User: How can an antibody grip a surface that mixes greasy side chains, positive charges and exposed backbone? The target is the UBX domain of the Dictyostelium discoideum NSFL1 cofactor p47 homolog.

Target: QSQPTTTVQIRLANGSRLSTTFNHSHTLQDVINYINSSSGSNQSFDLLTGFPQKPVTNPTSTTLKDAGLLNALLIQK

Starting Fv: VH: QVQLVQSGAEVKKPGASVKVSCKASGYTFTNSFIHWVRQAPGQGLEWMGYIDVKDGETKYNEKFKGKATMTSDTSASTAYMELSSLRSDDTAVYYCARTQYGGIFPKYWGQGTTVTVSS VL: DIVMTQSPSTLSASVGDRVTITCKASQSASYLYAWYQQKPGKAPKLLISDDPGFESGVPSRFSGSGSGTEFTLTISSLQPDDFATYFCQQIYGDTRTFGQGTKLEIK

In silico complex, binder last:
């Protein structure tokens, strides 16, 4: 039994890439937390979407599904 | 499922304008960008620009600034492109194409609208 | 402005051949690229993409590679359905540029 999932590619500020899965119901804050835990960094960063780049908003309350970011590219800056 | 259906072919005289529509279905219209791409007879593809259909933000290829105007109507799930002051070299097929927020390259394309400008 | 140059402009080949189409950008500013296939009277079809959400349905004989200013599309064994025109596309800042196209014709 599984929740719906999606793959998200994340281009990190250092130029490397992460590709991982999230639930549709995960928030953009969950993505931010994943990036921080993967890098071991606690520096603040901007999280942007694809091309054209748009900043994510309300990350604690916005799910990947509701943001329309299923199978999306996210960019750390 | 995802579909972009464009308005039909148009024949116009030089100096006229034309407005091409691109109606979307099968996805949430407001979390996407609609790109417009031109292909003149026997020529390659030219990117004309995009519109963020939620807030109306646009970016135009410099070649088409002043020629093309891109708009959207969220209540109708439709994007539009108007071409003004038509000339014979505006004769082309015009495509709309969609990228989602977080996407890069358009997967879904309309069928194309042929605009013919002749006297 | 960014110029995308495809080579060759026209390629004649036979079913079963391995072919490679190259796209070269005038500046090294983006590693994001795509390849499109277009058949007469039809809209372009996204064939190869850096887009993480892309689910192609594209046969495994199509592959893309490259970085910096040079990108390739390889078709390892041509099939009759592959004769079409191919376009590369790259992104620079907020703008996008297509290559001029490569017409792949049956020999």
């Amino acid at each position: 039994q599984s929740q719906p999932t999606t793959t998200v590619q994340i281009r990190l500020a250092n130029g490397s890439r992460l590709s991982t899965t999230f639930n549709h119901s995960h928030t953009l804050q969950d993505v931010i937390n994943y990036i921080n835990s993967s890098s071991g960094s606690n520096q603040s960063f901007d999280l942007l979407t694809g091309f054209p780049q748009k900043p994510v908003t309300n990350p604690t309350s916005t799910t990947l599904k509701d943001a329309g970011l299923l199978n999306a590219l996210l960019i750390q800056k | 499922q995802v579909q972009l259906v464009q308005s039909g072919a148009e024949v116009k005289k030089p100096g006229a304008s034309v407005k091409v529509s691109c109606k979307a279905s099968g996805y949430t219209f407001t979390n996407s960008f609609i790109h417009w791409v031109r292909q003149a007879p026997g020529q390659g593809l030219e990117w004309m620009g995009y519109i963020d259909v939620k807030d109306g933000e646009t970016k135009y290829n410099e070649k088409f600034k002043g020629k093309a105007t891109m708009t959207s109507d969220t209540s109708a799930s439709t994007a539009y492109m108007e071409l003004s002051s038509l000339r014979s070299d505006d004769t082309a097929v015009y495509y709309c194409a969609r990228t989602q927020y977080g996407g890069i390259f358009p997967k879904y394309w309309g069928q194309g609208t042929t605009v013919t400008v002749s006297s | 402005d960014i110029v995308m140059t495809q080579s060759p402009s026209t390629l004649s080949a036979s079913v079963g051949d391995r072919v490679t189409i190259t796209c070269k950008a005038s500046q090294s500013a983006s590693y994001l690229y795509a390849w499109y296939q277009q058949k007469p009277g039809k809209a372009p079809k996204l064939l190869i993409s850096d887009d993480p959400g892309f689910e192609s349905g594209v046969p495994s004989r199509f592959s893309g590679s490259g970085s910096g200013t040079e990108f390739t599309l390889t078709i390892s064994s041509l099939q009759p359905d592959d004769f079409a025109t191919y376009f590369c596309q790259q992104i620079y800042g907020d703008t996008r540029t297509f290559g001029q196209g490569t017409k792949l014709e049956i020999k």

Expert: It has to bury nonpolar surface without stranding polar groups. All structures and binding changes here are computed predictions, not measurements. Numbering is sequential along each chain, and residues without a chain label are the target's. Each design modifies the parent, the best so far, and succeeds it only by improving on it.

User: The start has no reliable pose to show contacts. Could heavy-chain G102N and G103R weaken the interaction?

Expert: Unlikely; they should strengthen it, making this the parent. The asparagine meets L69 and forms a backbone-to-backbone hydrogen bond with F51, while the arginine bonds to N71's backbone. Replacing two glycines may also stiffen CDR-H3.

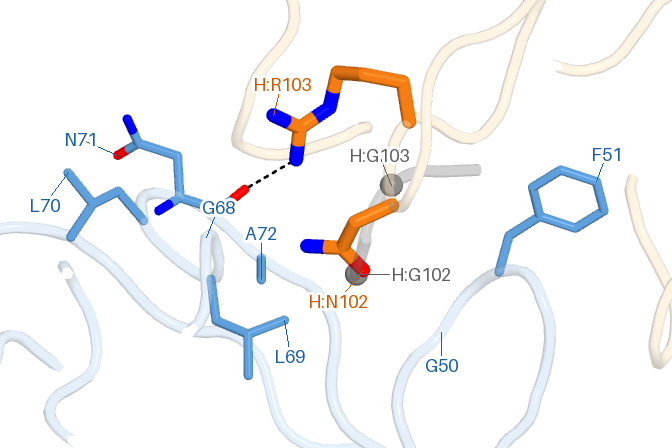
Heavy-chain G102N and G103R near F51, L69 and N71, with old side chains gray, new ones orange and target residues blue. Each close-up shows one of several predicted models, with close polar atoms joined by dashes; a bond that most other predictions lack is treated as absent in the text.

User: Light-chain Y31 rests against R11. Is Y31F a gain-of-binding replacement?

Expert: No, it is predicted neutral. Its backbone hydrogen-bonds to R11, and the hydroxyl seems dispensable here.

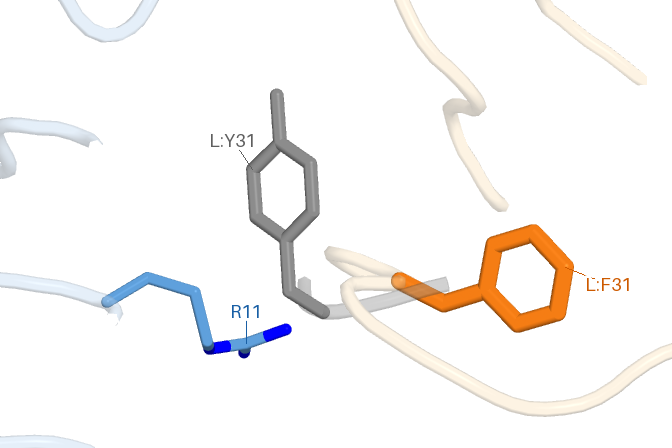
Light-chain Y31F beside R11.

User: Heavy-chain I104 touches G50 and F51. How does I104S change binding?

Expert: It erodes predicted binding. Serine keeps only F51, which loses heavy-chain F33 and Y50, suggesting poorer burial of that ring.

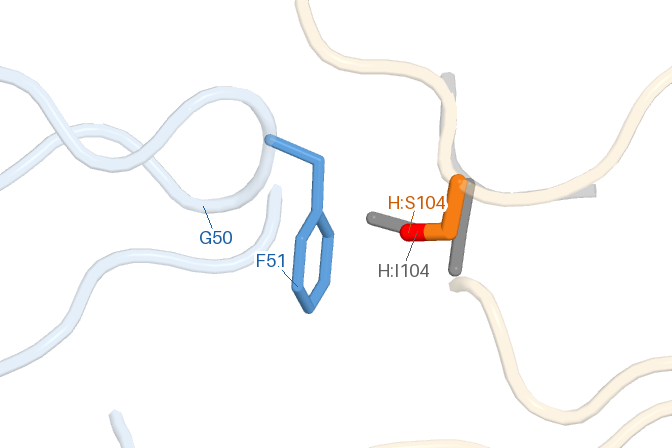
Heavy-chain I104S beside G50 and F51.

User: Would heavy-chain Y50D and Y101M with light-chain Y31W mature affinity? The tyrosines touch F51, P52 and R11, respectively.

Expert: No, modelled affinity falls, and no reliable pose remains. A charge near F51 may be costly, though no replacement is isolated.

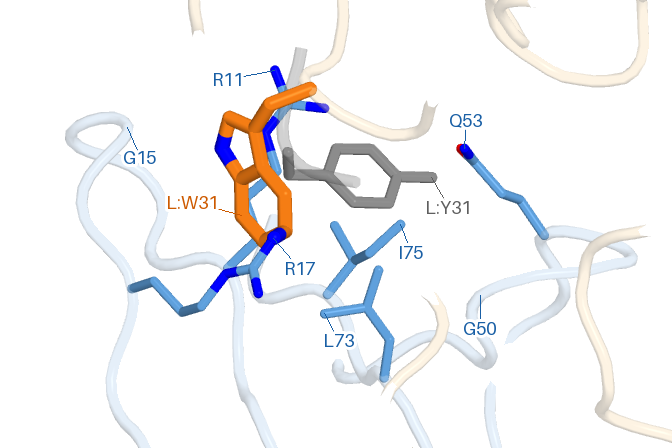
Light-chain Y31W near R11, R17 and I75.

User: Heavy-chain T99 grazes F51, and light-chain Y31 touches R11. Do heavy-chain T99I and light-chain Y31F make a weaker binder?

Expert: Yes, slightly weaker in the prediction. The pose shifts and phenylalanine reaches R11, R17, F51, L73 and I75, but isoleucine holds no steady contact. Lost heavy-chain aromatic packing on F51 and P52 may outweigh the gains.

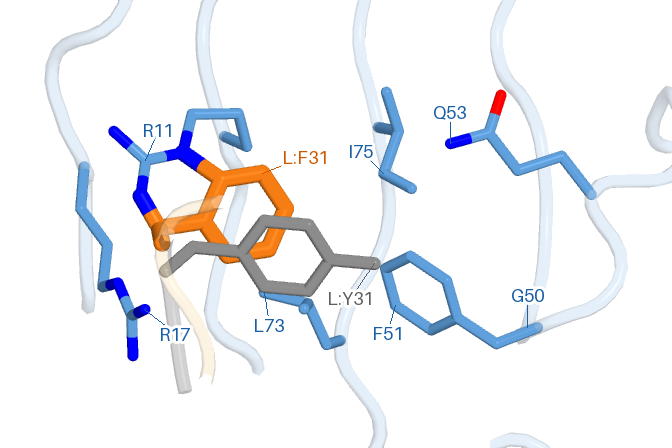
Light-chain Y31F among R11, R17, F51, L73 and I75.

User: Light-chain A29 has no steady contact, light-chain P52 touches Q9 and N71, and light-chain R96 touches F51. With A29I, P52H and R96S there, is binding tighter?

Expert: Yes, it is predicted tighter, and this becomes the parent. Of the three, only serine steadily touches the target, at F51. The pose shifts, bringing heavy-chain W47 onto F51. Removing an arginine facing a basic surface may help, but the credit is shared.

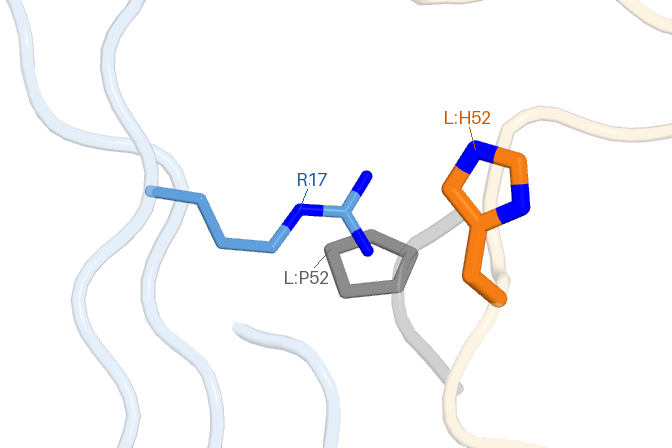
Light-chain P52H near R17.

User: Heavy-chain I104 now touches G50 and L73, while light-chain S30 has no steady partner. Could heavy-chain I104S with light-chain S30D weaken the interaction?

Expert: Unlikely; it should stay similar. The aspartate stays unengaged. In a shifted pose, serine touches F51 and hydrogen-bonds to its backbone, perhaps repaying the lost packing this time.

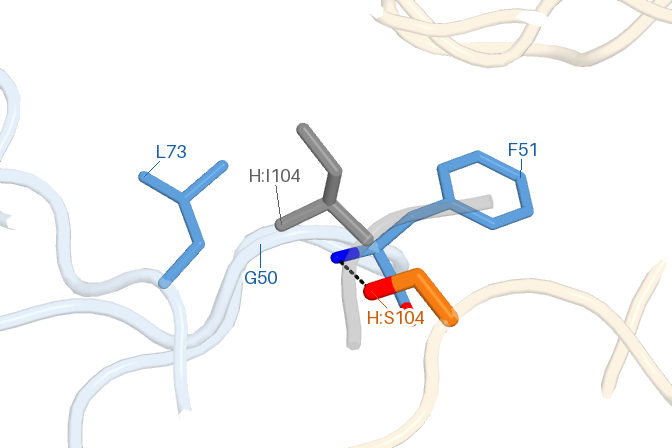
Heavy-chain I104S near G50, F51 and L73.

User: Light-chain D50 forms salt bridges with R11 and R17; light-chain F54 lacks steady contact. Do D50V and F54L on that chain gain binding?

Expert: No, the computed effect is neutral. Leucine remains unengaged, while valine meets L73, possibly offsetting the lost salt bridges.

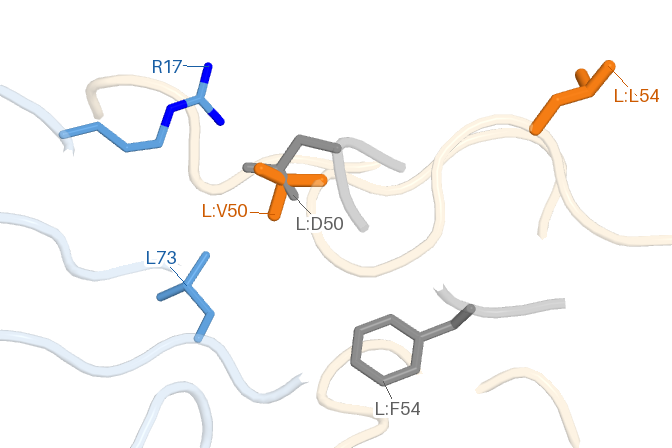
Light-chain D50V and F54L with R17 and L73.

User: Heavy-chain K54 only brushes D66. How does heavy-chain K54Y, with F54L at that unengaged light-chain position, change binding?

Expert: It erodes predicted binding severely, leaving no dependable pose. The leucine was tolerated in the previous design, so suspicion falls on the tyrosine, though so faint a contact hardly explains the loss.

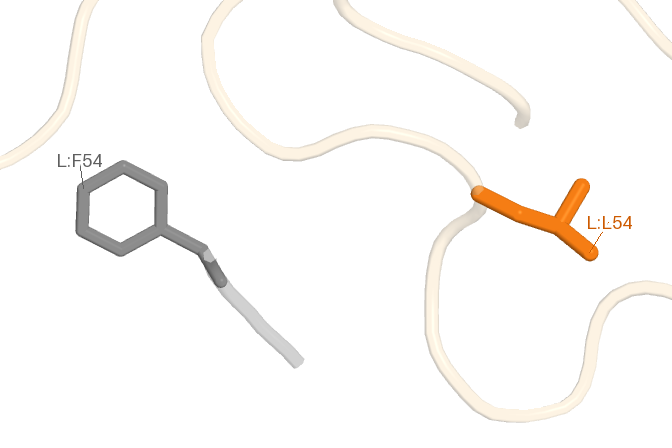
Light-chain F54L, with no target residue close enough to draw.

User: Heavy-chain F33 contacts the target's T49, P52 and K54. Would F33Y mature affinity?

Expert: Yes, modelled affinity rises, giving a new parent. Tyrosine keeps only P52, but heavy-chain Y50 and I104 gain F51, and light-chain G93 pairs backbones with Q53. The benefit may come from better seating of the surrounding loops.

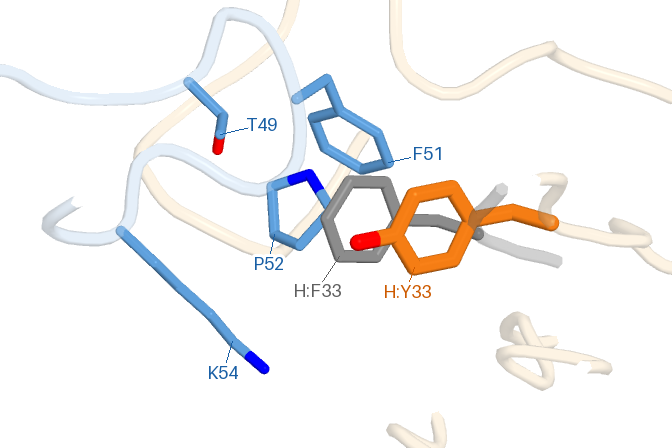
Heavy-chain F33Y near T49, F51, P52 and K54.

User: Light-chain H52 has no lasting contact. Does the reversion H52P make a weaker binder?

Expert: No, predicted binding is unchanged. Proline touches Q9 and L73, but heavy-chain I104 leaves L73, perhaps an even trade.

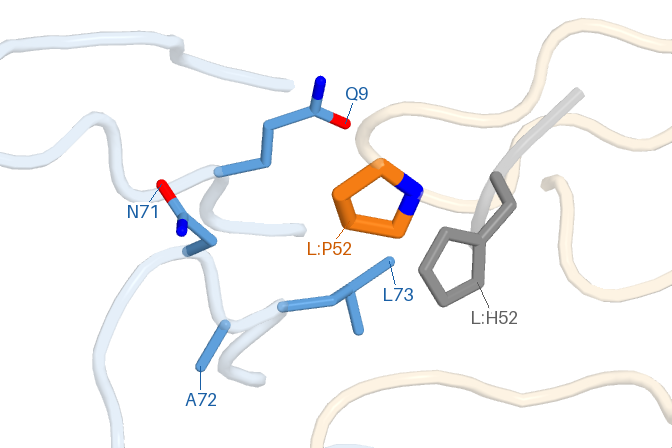
Light-chain H52P near Q9 and L73.

User: Light-chain Y31 still touches R11. Does light-chain Y31F combined with that same H52P bind more tightly than the parent?

Expert: No, probably less tightly, the predictions suggest. Phenylalanine touches R11 and I75, and proline Q9 and L73. Each was tolerated alone, the former in an earlier parent; together they pull heavy-chain I104 off F51, which may matter.

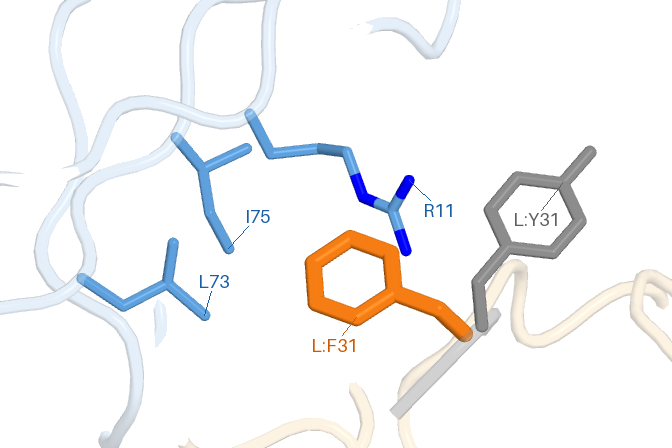
Light-chain Y31F near R11, L73 and I75.

User: Light-chain I91 lies against F51. Could I91M weaken the interaction?

Expert: Unlikely; it should strengthen it slightly, and this becomes the parent. Methionine keeps F51, while heavy-chain N102 switches its backbone pairing from G68 to L73 and light-chain L32 reaches I75. The flexible side chain may permit this adjustment.

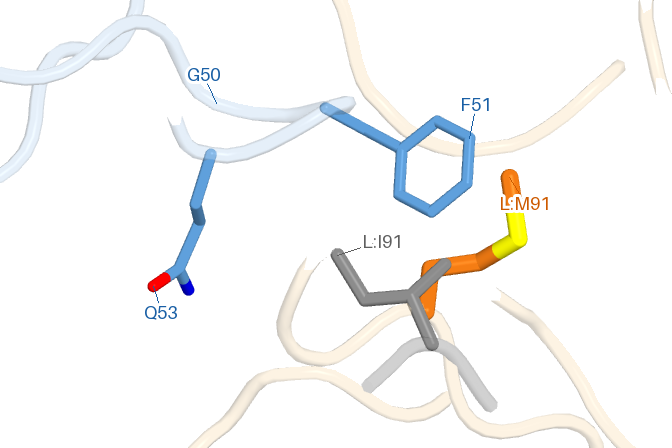
Light-chain I91M near G50, F51 and Q53.

User: With that methionine on F51, is light-chain M91V a gain-of-binding replacement?

Expert: No, it is predicted neutral, so methionine stays. Valine also touches F51. Those two new contacts disappear, but a salt bridge from heavy-chain D52 to the target's K54 may compensate.

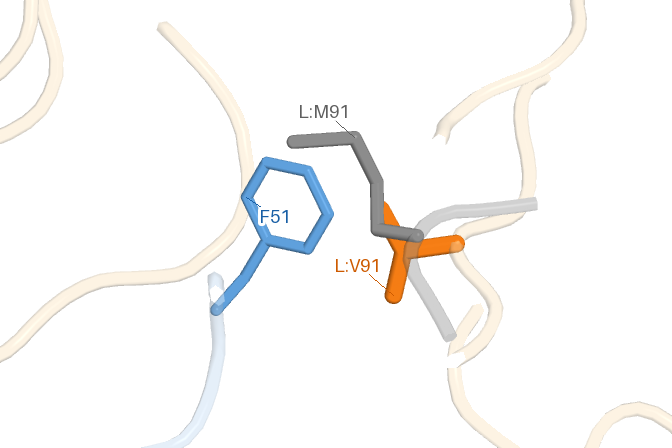
Light-chain M91V beside F51.

User: Heavy-chain N102 engages L69, L70, A72 and L73, heavy-chain I104 covers G50 and F51, and light-chain Y31 touches R11. How do heavy-chain N102D and I104R with light-chain Y31T change binding?

Expert: They erode predicted binding sharply, and no trustworthy pose survives. Burying two new charges is a plausible cause, though losing the ring may contribute.

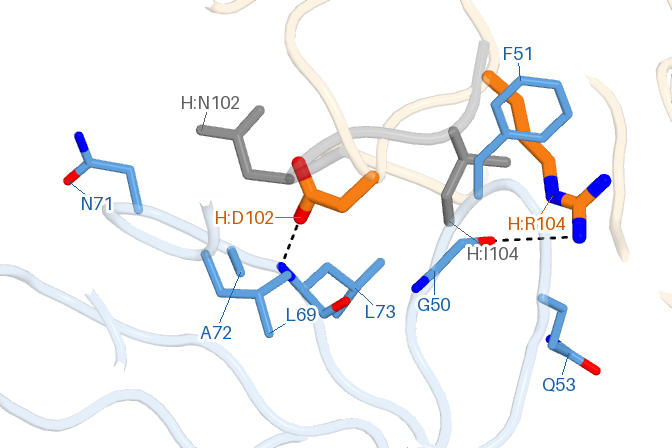
Heavy-chain N102D and I104R near F51, L69 and L73.

User: Would heavy-chain N31Y and I104L with light-chain Y92H mature affinity? The asparagine touches G68, the isoleucine G50 and F51, and the light-chain tyrosine hydrogen-bonds to K77.

Expert: No, computed affinity drops. The new tyrosine adds a bond to D66's backbone and leucine adds L73, but histidine merely grazes Q53. Lost hydrogen bonds to K77, N71 and L73 may outweigh the additions.

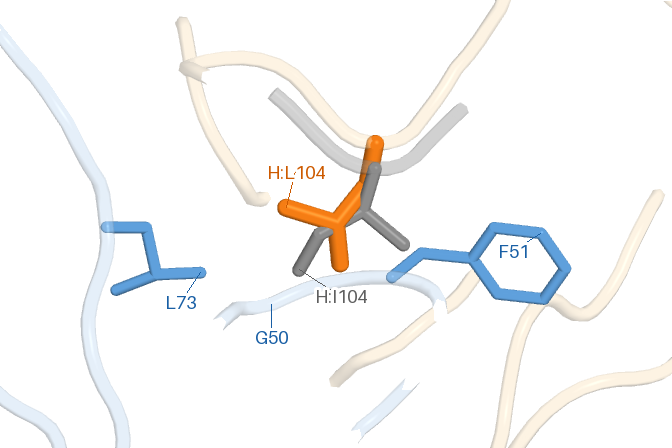
Heavy-chain I104L near G50, F51 and L73.

User: Heavy-chain Y50 covers F51 and P52, heavy-chain Y101 touches G68, and light-chain T95 brushes F51. Do heavy-chain Y50W and Y101M with light-chain T95L make a weaker binder?

Expert: Yes, it is expected to be weaker. Tryptophan keeps both partners, but methionine and leucine find no steady ones. Heavy-chain N102 loses L69 and L73, suggesting a loosened CDR-H3.

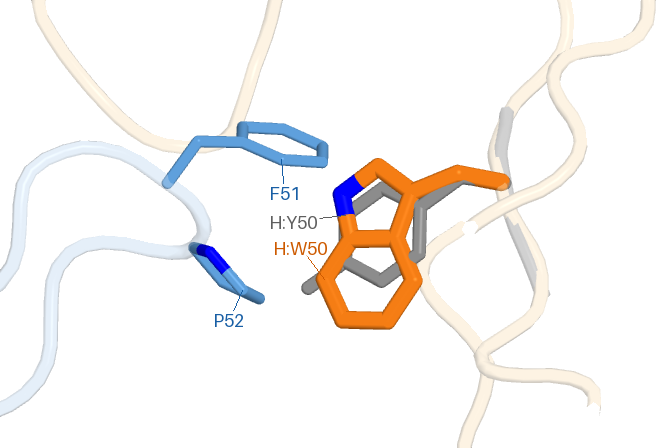
Heavy-chain Y50W beside F51 and P52.

User: Heavy-chain R103 hydrogen-bonds to N71's backbone. Does the R103K design bind more tightly than the parent?

Expert: No, about as tightly in the prediction, so arginine stays. Lysine makes the same bond, suggesting either long donor serves.

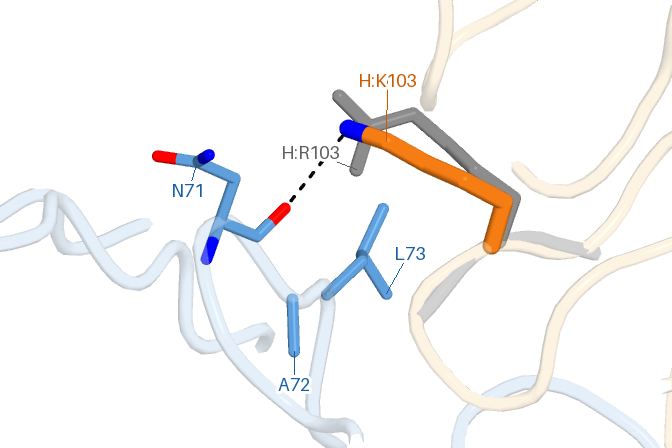
Heavy-chain R103K near N71, A72 and L73.

User: Which design is best overall?

Expert: The one carrying heavy-chain F33Y, G102N and G103R with light-chain A29I, P52H, I91M and R96S. It is predicted to bind far better than the start, with moderate confidence in its interface.

Its sequence: VH: QVQLVQSGAEVKKPGASVKVSCKASGYTFTNSYIHWVRQAPGQGLEWMGYIDVKDGETKYNEKFKGKATMTSDTSASTAYMELSSLRSDDTAVYYCARTQYNRIFPKYWGQGTTVTVSS VL: DIVMTQSPSTLSASVGDRVTITCKASQSISYLYAWYQQKPGKAPKLLISDDHGFESGVPSRFSGSGSGTEFTLTISSLQPDDFATYFCQQMYGDTSTFGQGTKLEIK

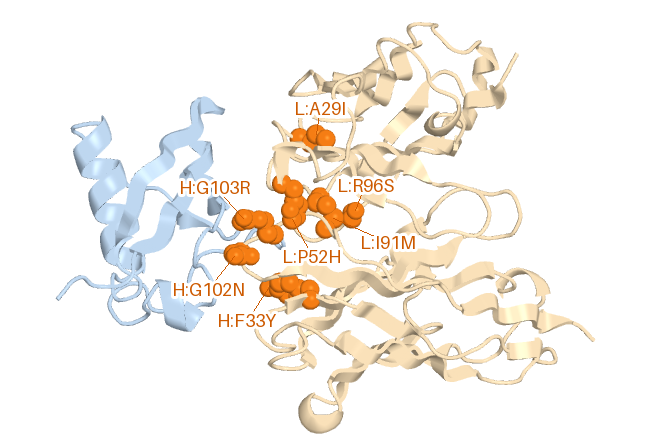
The final complex, with the target pale blue, the binder pale orange and side chains changed from the start as orange spheres.

User: What does this target want from a binder?

Expert: The predictions favor an aromatic and aliphatic enclosure around F51 and P52, built from heavy-chain Y33, H35, Y50 and I104, plus methionine or valine at light-chain 91. For the backbone from L70 to L73, they favor hydrogen-bond partners: asparagine at heavy-chain 102, followed by arginine or lysine.

Around the basic rim, heavy-chain E57 pairs with K54, light-chain Y92 bonds to K77, and light-chain Y31 rests on R11. Light-chain D50 pairs with R11 and R17, though it appears replaceable.

The predictions argue against new charges at heavy-chain 50, 102 and 104, methionine at heavy-chain 101 and tyrosine at heavy-chain 54, although each of these warnings comes from combined replacements.